# Side-chain changes in a minibinder against the Soj ATPase

The binder covers a surface made from both ends of the target chain, the bacterial chromosome-partitioning ATPase Soj. Helices near the N-terminus supply a hydrophobic patch with charged residues around its rim. Beside it lie the acidic end of the C-terminal helix and a proline-containing loop with exposed backbone.

Target sequence: MSSQELVGLAEVADLANVSRTVVSNWRTRDNRFPTPVADLRSGPVFDFDDIVKYLMRRKKAVAQVIATINLKGGVGKTTTTIGLAEFLSAEFGKKVLVIDLDPQTNATTVLIGEDRWRELNDRGQTLVSLFTDALRRAGEDASFDLDASLQRQVSPVKEVRTVDLLPSSLDLIDVQDRLASMPSGQFYSDNPTDLLRRAVKPVLNNYDYVLVDCPPNLGIVTLNGLRIADGYIIPTIPDVLSTYGIPQIQSRVMSFADNIGETIHELGIVITKYRSASTVHATTINRLVDSEDLPPVFDTWVPEGNAIAASAEYSTTATLRQKYQYQGGYEVFRALAKEFISAADEIA

Starting design, a helical minibinder of 85 residues: SRTKKQMKLSRKVSTEAEDLADDLDDEGMTDPEDMAVEVIRILRAKYPEITGRIIRVVINAVQNWAPQEAAGLGEKRKRWRRARR

Folding the sequences together gives this model.
């Protein structure tokens, strides 16, 4: 029945792709965690088969939350987020929530159009209300309404039926600045990096993936995205200026994750706006691929192209093939979504 | 984090795990937990460089494969998936 292969806690942590601290917490809090077959001086040992079966049982239909981050704007971050969401939905049958934390509202307007966004914004039915509530005084009521703000079955592509959206607003710029300047004593009763986590907890279990489109900074709004993230991807143009900040992103995310006692995994770098004739792009990609200190580079590269740039505009189409039809865009984003699923599976 | 060589192996192993799951199901192994253990044994023997992160990928591939294949109305299996011996 069971295998004779035995594993210790370090191997269990590796098999589960978590820290040893997380495994220790499982042992103390989950009564289904396997019983050791022996207790050695070096620690307990477990049957490999028992650990594999436990990991199978433990995997659950809880959303994987992946943030899209770069400190530089214009790197194709929103196009990557939307393409992933649409292809995960229509091509791979996944339920996806897009959380737009970027004040520029590009992901929001691509998915629902500017007219619908203005209606929501005028009613306060965006993420601005969530963050504004953190600034309220004693006696003021919270105004954020999750049900009213959550837009269901978005995307102008008719076959994309399982993408939902929490919309952004330009007004986040001012709210972010005000949150950053608040006295720390008032923050600790309502930790400002926990606002999004508390608000979306009731709905996260409805999705396979949650994609968080972060602004090009590591301020409090981005940290709210990272607070719920299981991992992140870095869309980047393969040139010196766009890749310069990648080590800073790694360091800042690691520091934040340590501060909150969590693990936030590096899924990888997504090459965007790639130009095959560019010597700079080729040289930079080779450097990124060869570097052991940087996150892994996705094998699927998103080319620069007019059809891909046009996909960032709100336009009704029947299928993803129609939206992404020229310059190989359909095949590229389908391959990217498949590779994304594999990378997300590695950290699940 | 993961190495770039392991990322390539991860993708290859994920595809092979699905094929092995089809084969084991055709042979009558219906318990997803037993299937995952067996798929991992086969792949570790074939690819000695498999790390724990890639084992996690295999577990997820088997778990996701079984519910989706069972949701299909037909039980038809493609013969070419059983060509390996």
């Amino acid at each position: 029945m069971s295998s004779q292969e035995l594993v210790g806690l370090a191997e269990v942590a590796d098999l589960a792709n978590v820290s040893r601290t997380v495994v220790s917490n499982w042992r103390t809090r989950d009564n289904r965690f396997p019983t050791p077959v022996a207790d050695l001086r070096s620690g307990p040992v477990f049957d490999f088969d028992d650990i594999v079966k436990y990991l199978m049982r433990r995997k659950k239909a809880v959303a994987q939350v992946i943030a899209t981050i770069n400190l530089k704007g214009g790197v194709g971050k929103t196009t990557t987020t939307i393409g992933l969401a649409e292809f995960l939905s229509a091509e791979f049958g996944k339920k996806v929530l897009v959380i737009d934390l970027d004040p520029q509202t590009n992901a929001t307007t691509v998915l629902i159009g500017e007219d619908r966004w203005r209606e929501l914004n005028d009613r306060g039915q965006t993420l601005v209300s969530l963050f504004t509530d953190a600034l309220r005084r004693a006696g003021e009521d919270a105004s954020f309404d999750l049900d009213a703000s959550l837009q269901r079955q978005v995307s102008p592509v008719k076959e994309v039926r399982t993408v939902d959206l929490l919309p952004s607003s330009l007004d986040l710029i001012d709210v972010q600045d005000r949150l950053a300047s608040m006295p720390s004593g008032q923050f600790y009763s309502d930790n400002p990096t926990d606002l999004l986590r508390r608000a979306v907890k009731p709905v996260l279990n409805n999705y396979d993936y949650v994609l968080v489109d972060c602004p090009p900074n590591l301020g409090i709004v981005t940290l709210n995205g990272l607070r719920i993230a299981d991992g992140y991807i870095i869309p980047t143009i393969p040139d010196v200026l766009s890749t310069y900040g990648i080590p800073q992103i790694q360091s800042r995310v690691m520091s934040f994750a340590d501060n909150i006692g969590e693990t936030i995994h590096e899924l990888g770098i997504v090459i965007t706006k790639y130009r095959s004739a560019s010597t700079v792009h080729a040289t930079t990609i080779n450097r990124l691929v060869d570097s052991e200190d940087l996150p892994p580079v996705f094998d699927t590269w998103v080319p620069e192209g007019n059809a891909i740039a046009a996909s960032a505009e709100y336009s009704t189409t029947a299928t993803l093939r129609q939206k992404y039809q020229y310059q190989g865009g359909y095949e590229v984003f389908r391959a990217l979504a498949k590779e994304f699923i594999s990378a997300a599976d590695e950290i699940a | 984090s993961r190495t770039k060589k392991q990322m390539k192996l991860s993708r290859k192993v994920s595809t092979e795990a699905e094929d092995l799951a089809d084969d084991l199901d055709d042979e009558g192994m219906t318990d997803p937990e037993d299937m995952a253990v067996e798929v991992i044994r086969i792949l570790r023997a074939k690819y000695p460089e498999i790390t724990g992160r890639i084992i996690r990928v295999v577990i997820n591939a088997v778990q996701n494969w079984a519910p989706q294949e069972a949701a299909g109305l037909g039980e038809k299996r493609k013969r070419w998936r059983r060509a390996r011996r």

In the starting model, binder helices 2 and 3 lay A36, V37, I40, I55 and I59 over the patch formed by target L15, F48, V52, L55 and M56. Binder helix 1 runs past target P296 in the loop and E346 in the last helix. Nothing here is measured: the structures are models, and every effect on binding is a computed judgment of the modelled interface. Each variant is compared with the running best, which at first is the starting design.

1. R56H, in binder helix 3, leaves predicted affinity about the same. The arginine lies against target A16 and A348 and hydrogen-bonds to their backbones. Histidine bonds to the backbone of target L15 instead and rests against L15, A16 and N17. Nearby, binder I55 picks up target F48, while binder R53 stops leaning on target N17. This looks like an even trade, and the change is not kept.

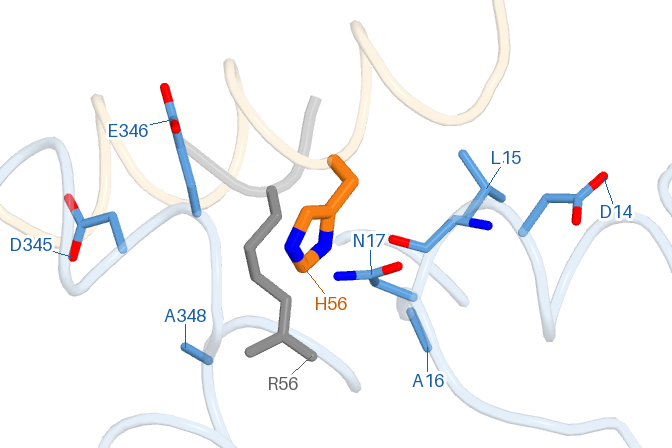
Binder R56H near target L15, A16, N17 and A348, with the old side chain in gray, the new one in orange and target residues in blue. The close-ups each come from a single predicted structure, whose polar contacts are dashed; the text counts only contacts that most of the models share.

2. K4I, in binder helix 1, has no appreciable effect on predicted binding. The lysine donates hydrogen bonds to the backbone of target L288, S291 and P295, with its stem against V289 and P296. An isoleucine side chain cannot make such bonds, and it finds no lasting partner. The binder also repositions, and its R56 leaves target A16. The contacts do not explain why these losses cost so little. The running best retains K4.

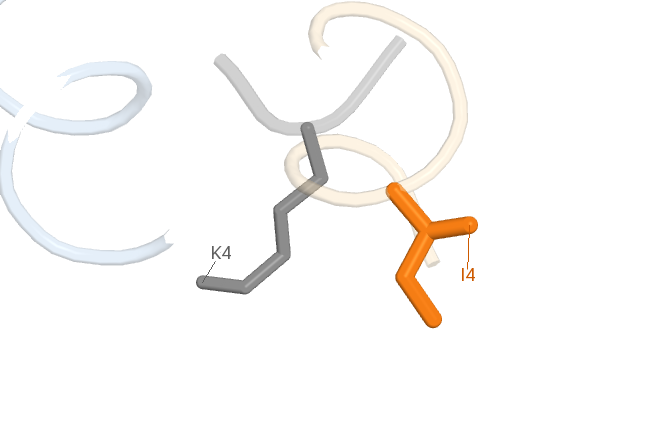
Binder K4I, with the old binder laid onto the new pose and no target residue near enough to draw.

3. With K4L, predicted affinity is essentially unchanged. Leucine gives up the same backbone hydrogen bonds and only grazes target V289. Elsewhere, binder I55 gains target F48 and binder R53 loses its packing against target N17. Since both aliphatic replacements are tolerated, the lysine probably contributes less in this design than its tidy geometry suggests. The starting design remains the running best.

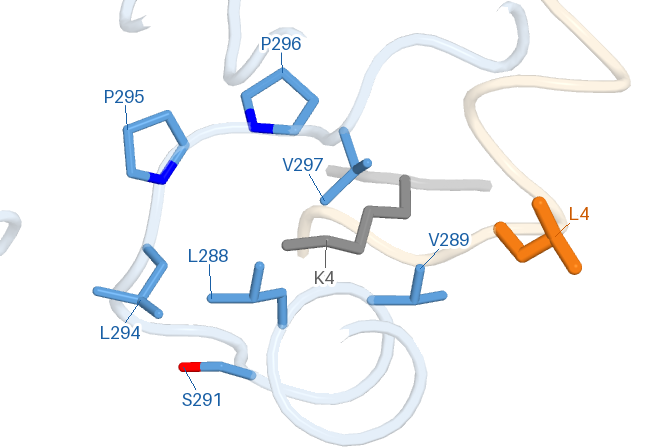
Binder K4L beside target L288, V289, S291, P295 and P296.

4. R41Y, in binder helix 2, is predicted neither to boost nor to diminish binding. The arginine's salt bridge to target D49 disappears, and the tyrosine does not settle on the target. Other contacts rearrange: binder E18 pairs with target K338 and binder N64 bonds to target K94, while binder N60 loses its bond to the backbone of target D345. Either the original bridge is worth little, as is common for exposed ion pairs, or the gains offset it. The change is set aside.

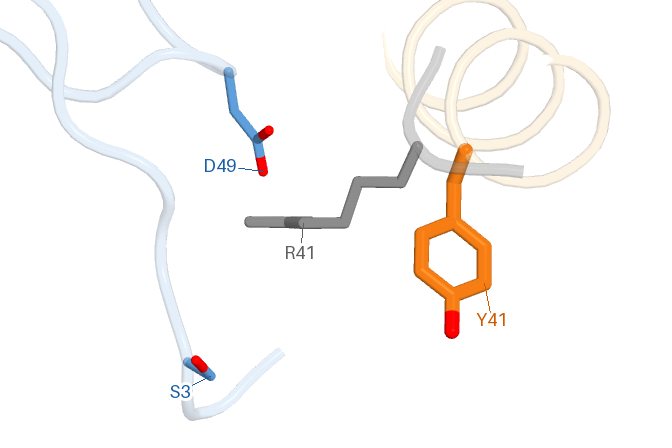
Binder R41Y with target S3 and D49.

5. Predicted affinity holds level with Q63D, in binder helix 3. Glutamine hydrogen-bonds to the backbone of target M56 and lies against M56 and K59. Aspartate still touches M56 but has no amide to donate a hydrogen bond, and its charge pairs with target K60 instead. An acid suits this basic rim, yet the new salt bridge seems only to replace what is lost. The binder keeps Q63.

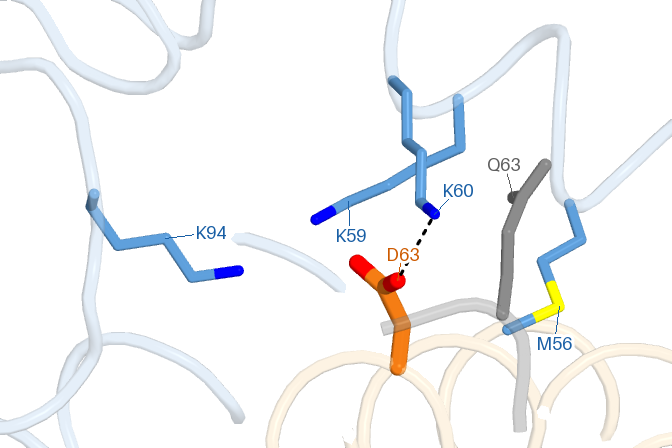
Binder Q63D among target M56, K59, K60 and K94.

6. E33N, in binder helix 2, is predicted to boost binding. Locally that is surprising, because glutamate contacts target K53, M56 and R57 and forms a salt bridge with R57, whereas asparagine retains only K53. The binder as a whole moves, however, and helix 1 gains from it: binder K4 bonds to the backbone of target L294, binder M7 meets target E346, and binder R11 meets target S342. Binder R53 and R56 give up some contacts in exchange. A plausible reading is that the shorter, neutral side chain lets the binder seat itself better overall. This variant becomes the running best.

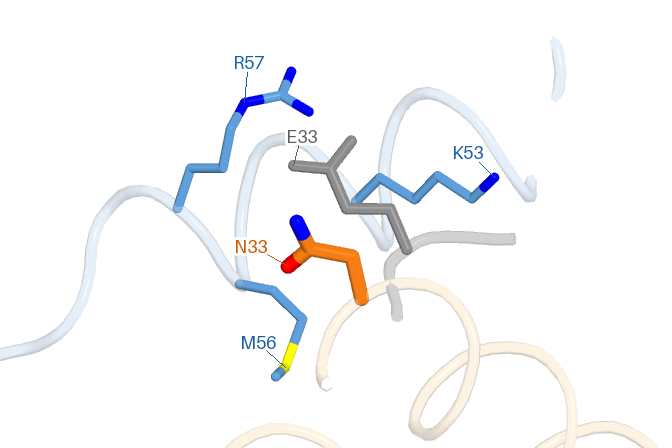
Binder E33N facing target K53, M56 and R57.

7. R56H, now on top of E33N, makes little difference to predicted affinity. In this pose the arginine lies along target L15 and N17 and bonds to the backbone of A348. Histidine preserves those interactions, adds a bond to the L15 backbone and fits against A16 and A348 as well. The fuller set of contacts brings no evident benefit, so R56 stays.

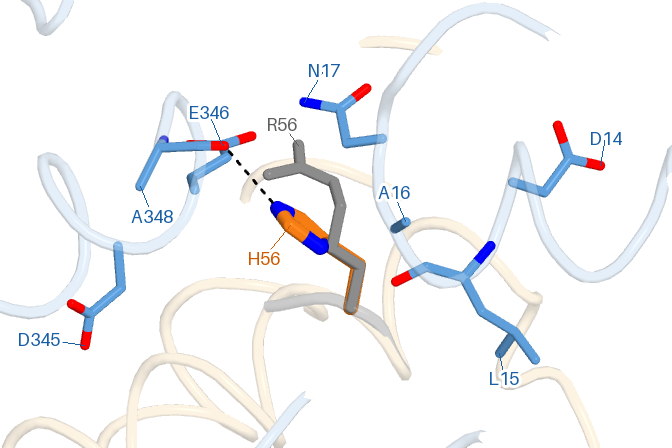
Binder R56H in the E33N background, with target L15, A16, N17 and A348.

8. With R56A, predicted affinity decreases. Alanine loses the arginine's contacts with target L15, N17 and A348. The binder slides into a different position, where its K4 trades backbone bonds at target L294 and P295 for one at V289, and its S14 no longer rests against target S342. Since histidine can stand in for arginine here and alanine cannot, the position appears to need reach and a hydrogen-bond donor more than a full positive charge. The change is dropped.

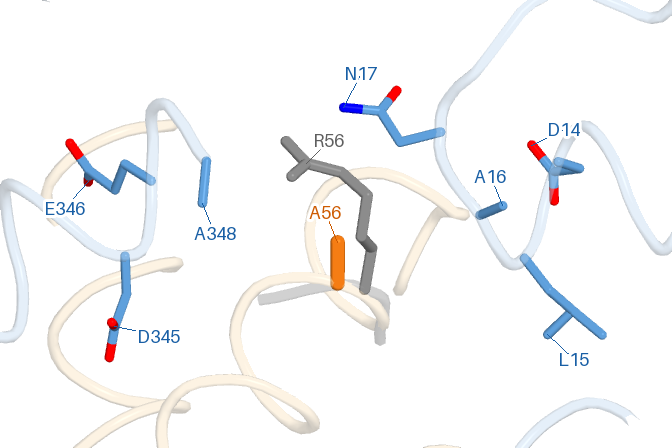
Binder R56A with target D14 to N17, D345, E346 and A348.

9. S10R, in binder helix 1, is predicted to diminish binding. Serine sits against target E346. Arginine keeps that contact and bonds to the E346 backbone, but forms no salt bridge with the acid. The binder is displaced, and its neighbouring R11 loses a bond to the backbone of target L267 along with its seat on S342 and A343, although it gains a bridge to D299. The likely trouble is that a second long cation unsettles an arginine that is already well placed. S10 is retained.

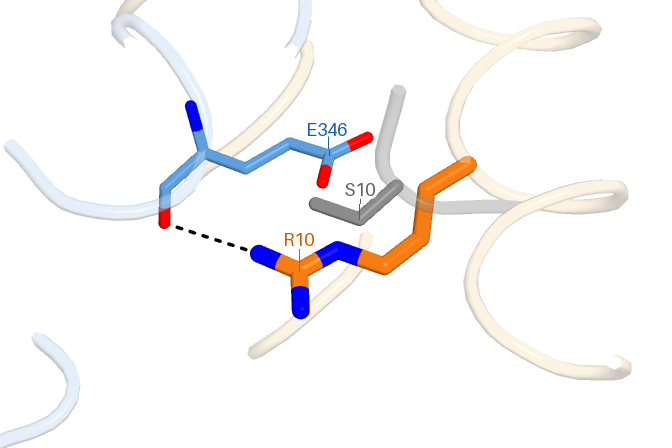
Binder S10R next to target E346.

10. Predicted affinity decreases with T15K, farther along binder helix 1. Threonine touches target K338 and hydrogen-bonds to S342, while lysine holds on to nothing. The docking changes too, and binder K4, M7 and R11 lose the very contacts they acquired with E33N. A long, positive side chain close to target K338 may push this helix off its seat, through bulk, repulsion or both. The running best keeps T15.

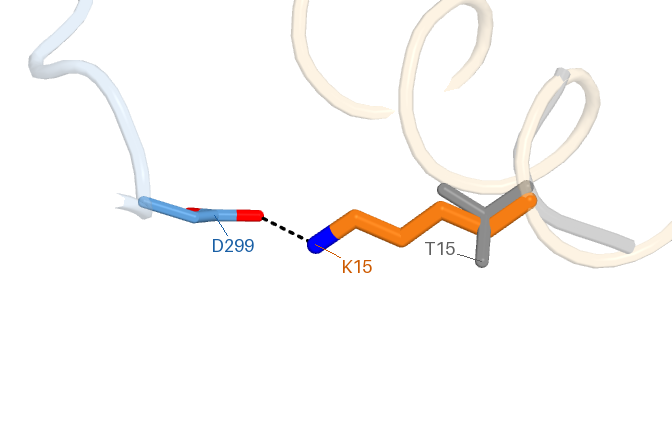
Binder T15K with target D299, the old binder superimposed on the new pose.

11. R44G, in binder helix 2, is predicted to diminish binding severely. The arginine forms a salt bridge with target E5. With glycine, the binder cannot be placed reliably on the target, so there are no new contacts to interpret. Losing the bridge may matter, but glycine also removes the entire side chain and tends to destabilize a helix, here one that carries much of the hydrophobic face. This variant cannot separate those effects, and it is discarded.

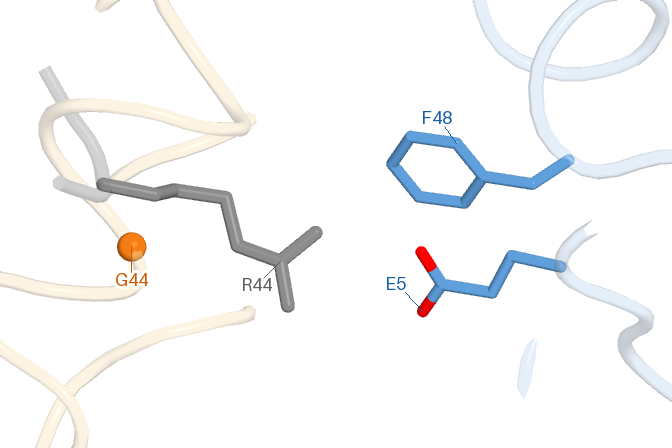
Binder R44G with target E5 and F48.

12. With G52Y, in binder helix 3, predicted affinity increases. Glycine only brushes target D14 and L15. The tyrosine ring lies against target V7, E11, D14, L15 and F48, and the residue also hydrogen-bonds to E5. Farther away, binder W80 comes to rest on target R334. Tyrosine suits a site with a nonpolar floor and an acidic rim, and the gain probably comes from covering surface that glycine leaves bare. G52Y joins E33N in the running best.

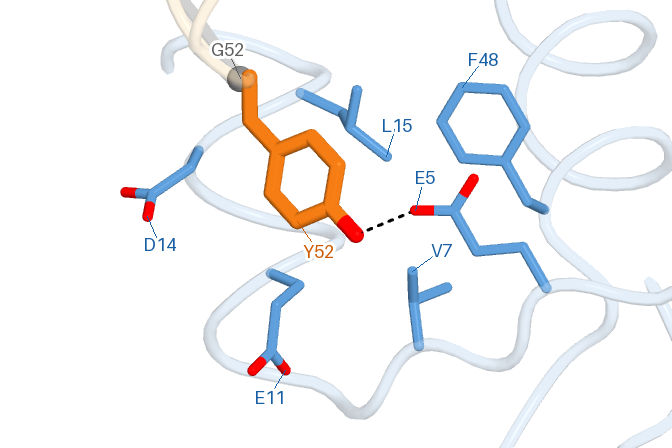
Binder G52Y with target E5, V7, E11, D14, L15 and F48.

13. R56H, made alongside E33N and G52Y, is predicted to boost binding. In this background the arginine merely rests against target L15 and A16, without a hydrogen bond. Histidine keeps those contacts, adds N17 and bonds to the backbones of target L15 and A348, linking the two ends of the target chain. Binder helix 4 adjusts, with R77 bonding to the backbone of target G93 and W80 leaving target R334.

The same change is neutral in variants 1 and 7, and only Y52, one helical turn away, distinguishes this sequence from variant 7. Histidine makes similar contacts in both, so the difference may be that arginine fits less well beside the tyrosine. R56H is carried forward.

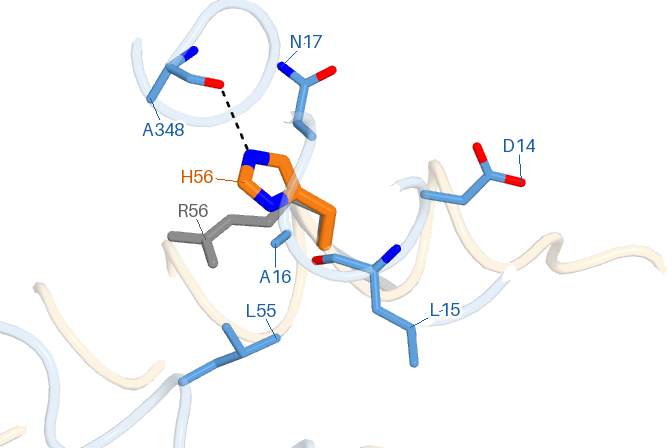
Binder R56H in the E33N and G52Y background, with target L15, A16, N17, L55 and A348.

14. A83R, in binder helix 4, leaves predicted affinity where it is. Neither alanine nor arginine engages the target in a sustained way. Added length and charge apparently achieve little at a position that has no partner, and the change is not adopted.

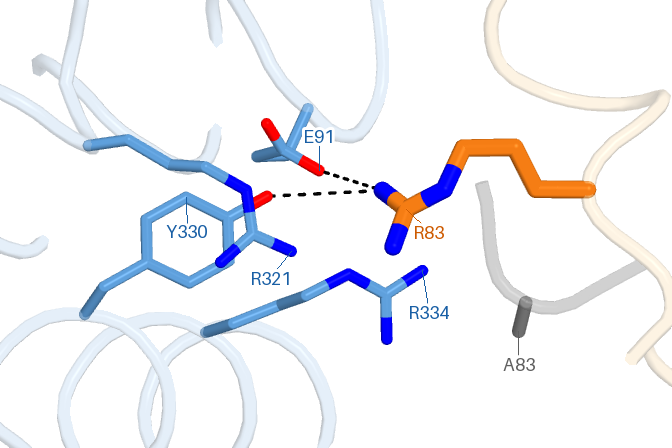
Binder A83R with target E91, R321, Y330 and R334, the old binder overlaid on the new pose.

15. Predicted binding is much the same with N60Y, in binder helix 3. Asparagine touches target D345 and bonds to its backbone. Tyrosine forfeits that bond and spreads over D345 and A348. Binder N64 gains hydrogen bonds to target K94 and Y209, while binder K8 loses its bond to the backbone of target V297. Unlike the tyrosine at binder position 52, this one replaces a side chain that already engages the target, which may be why nothing is gained. N60 stays.

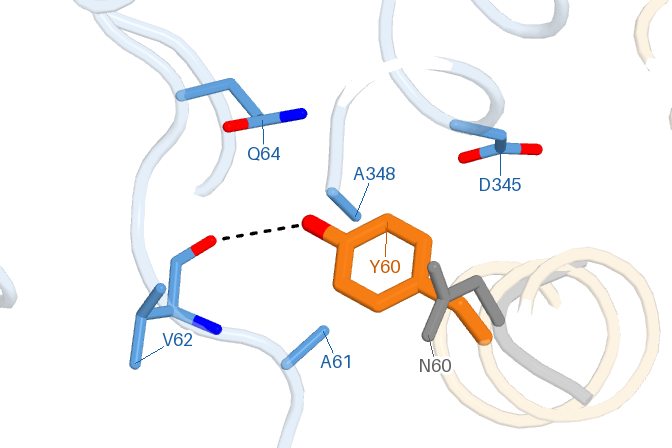
Binder N60Y near target A61, V62, Q64, D345 and A348.

16. Predicted affinity increases with P67E, in binder helix 3. Proline has no stable partner on the target, whereas glutamate forms a salt bridge with target K94. Contacts on helix 1 are redistributed: binder S10 bonds to target E346, and binder S14 leaves target D345 to take over K338 and S342 from binder T15. The charge pair is the most direct explanation, though removing a proline may also let the helix adopt a more regular shape. The change enters the running best.

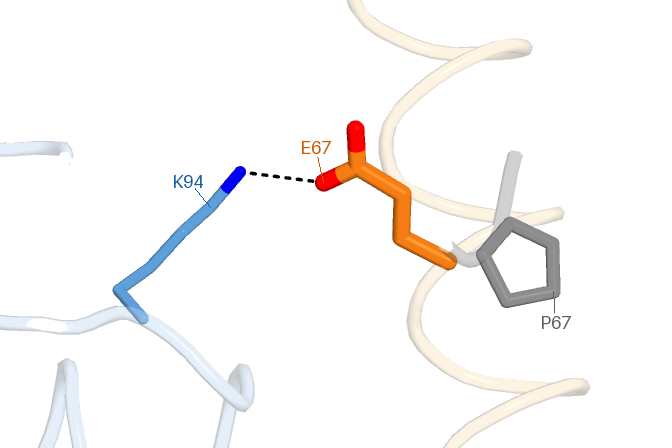
Binder P67E with target K94.

17. K8R, in binder helix 1, produces no real change in predicted affinity. Lysine bonds to the backbone of target V297 and pairs with D299. Arginine, despite having the same charge, maintains neither interaction, and binder S10 loses its hydrogen bond to target E346. As with binder K4, polar contacts to this loop seem to count for little individually. K8 is retained.

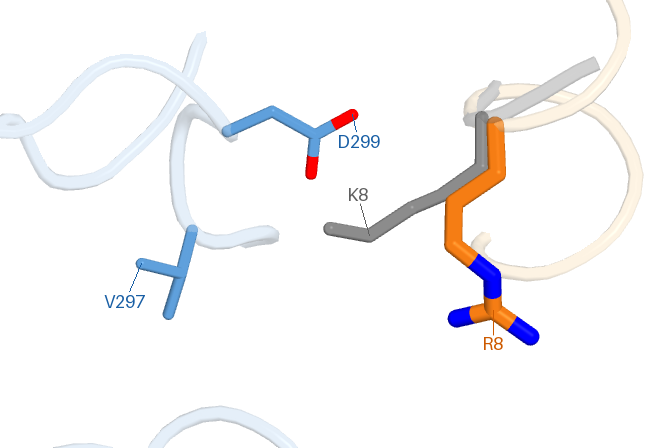
Binder K8R with target V297 and D299.

The best design overall is variant 16, which carries E33N, G52Y, R56H and P67E. Its predicted affinity is far higher than that of the starting design, and its interface is modelled with confidence.

Final sequence: SRTKKQMKLSRKVSTEAEDLADDLDDEGMTDPNDMAVEVIRILRAKYPEITYRIIHVVINAVQNWAEQEAAGLGEKRKRWRRARR

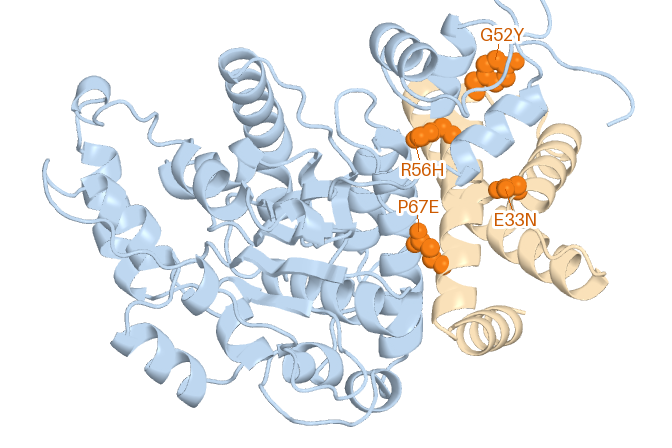
The whole final complex, with the target in pale blue, the binder in pale orange and the side chains that differ from the start as orange spheres.

On this target, the predictions favor a binder that covers the N-terminal hydrophobic patch out to its edge. Binder A36, V37, I40, I55, I59 and V62 provide a nonpolar face for target L15, F48, V52, L55 and M56, although their role is inferred from contacts alone. Tyrosine at binder position 52 extends that face to target V7 and hydrogen-bonds to E5. Binder position 56 calls for a side chain that can reach the target around L15 and A348 and offer hydrogen bonds, with histidine preferred once Y52 is present.

Around this core, the predictions favor arginine at binder position 44, opposite target E5, and glutamate at binder position 67, opposite target K94. Salt bridges are not uniformly valuable: those of binder K8 and R41 appear dispensable, and neutral asparagine does better at binder position 33 than a paired glutamate. Along helix 1, the small polar residues S10 and T15 go with a pose in which binder R11 lies against the target's last helix.

The changes to avoid, on these predictions, are long cations at binder positions 10 and 15, truncation to alanine at 56 and, above all, glycine at 44.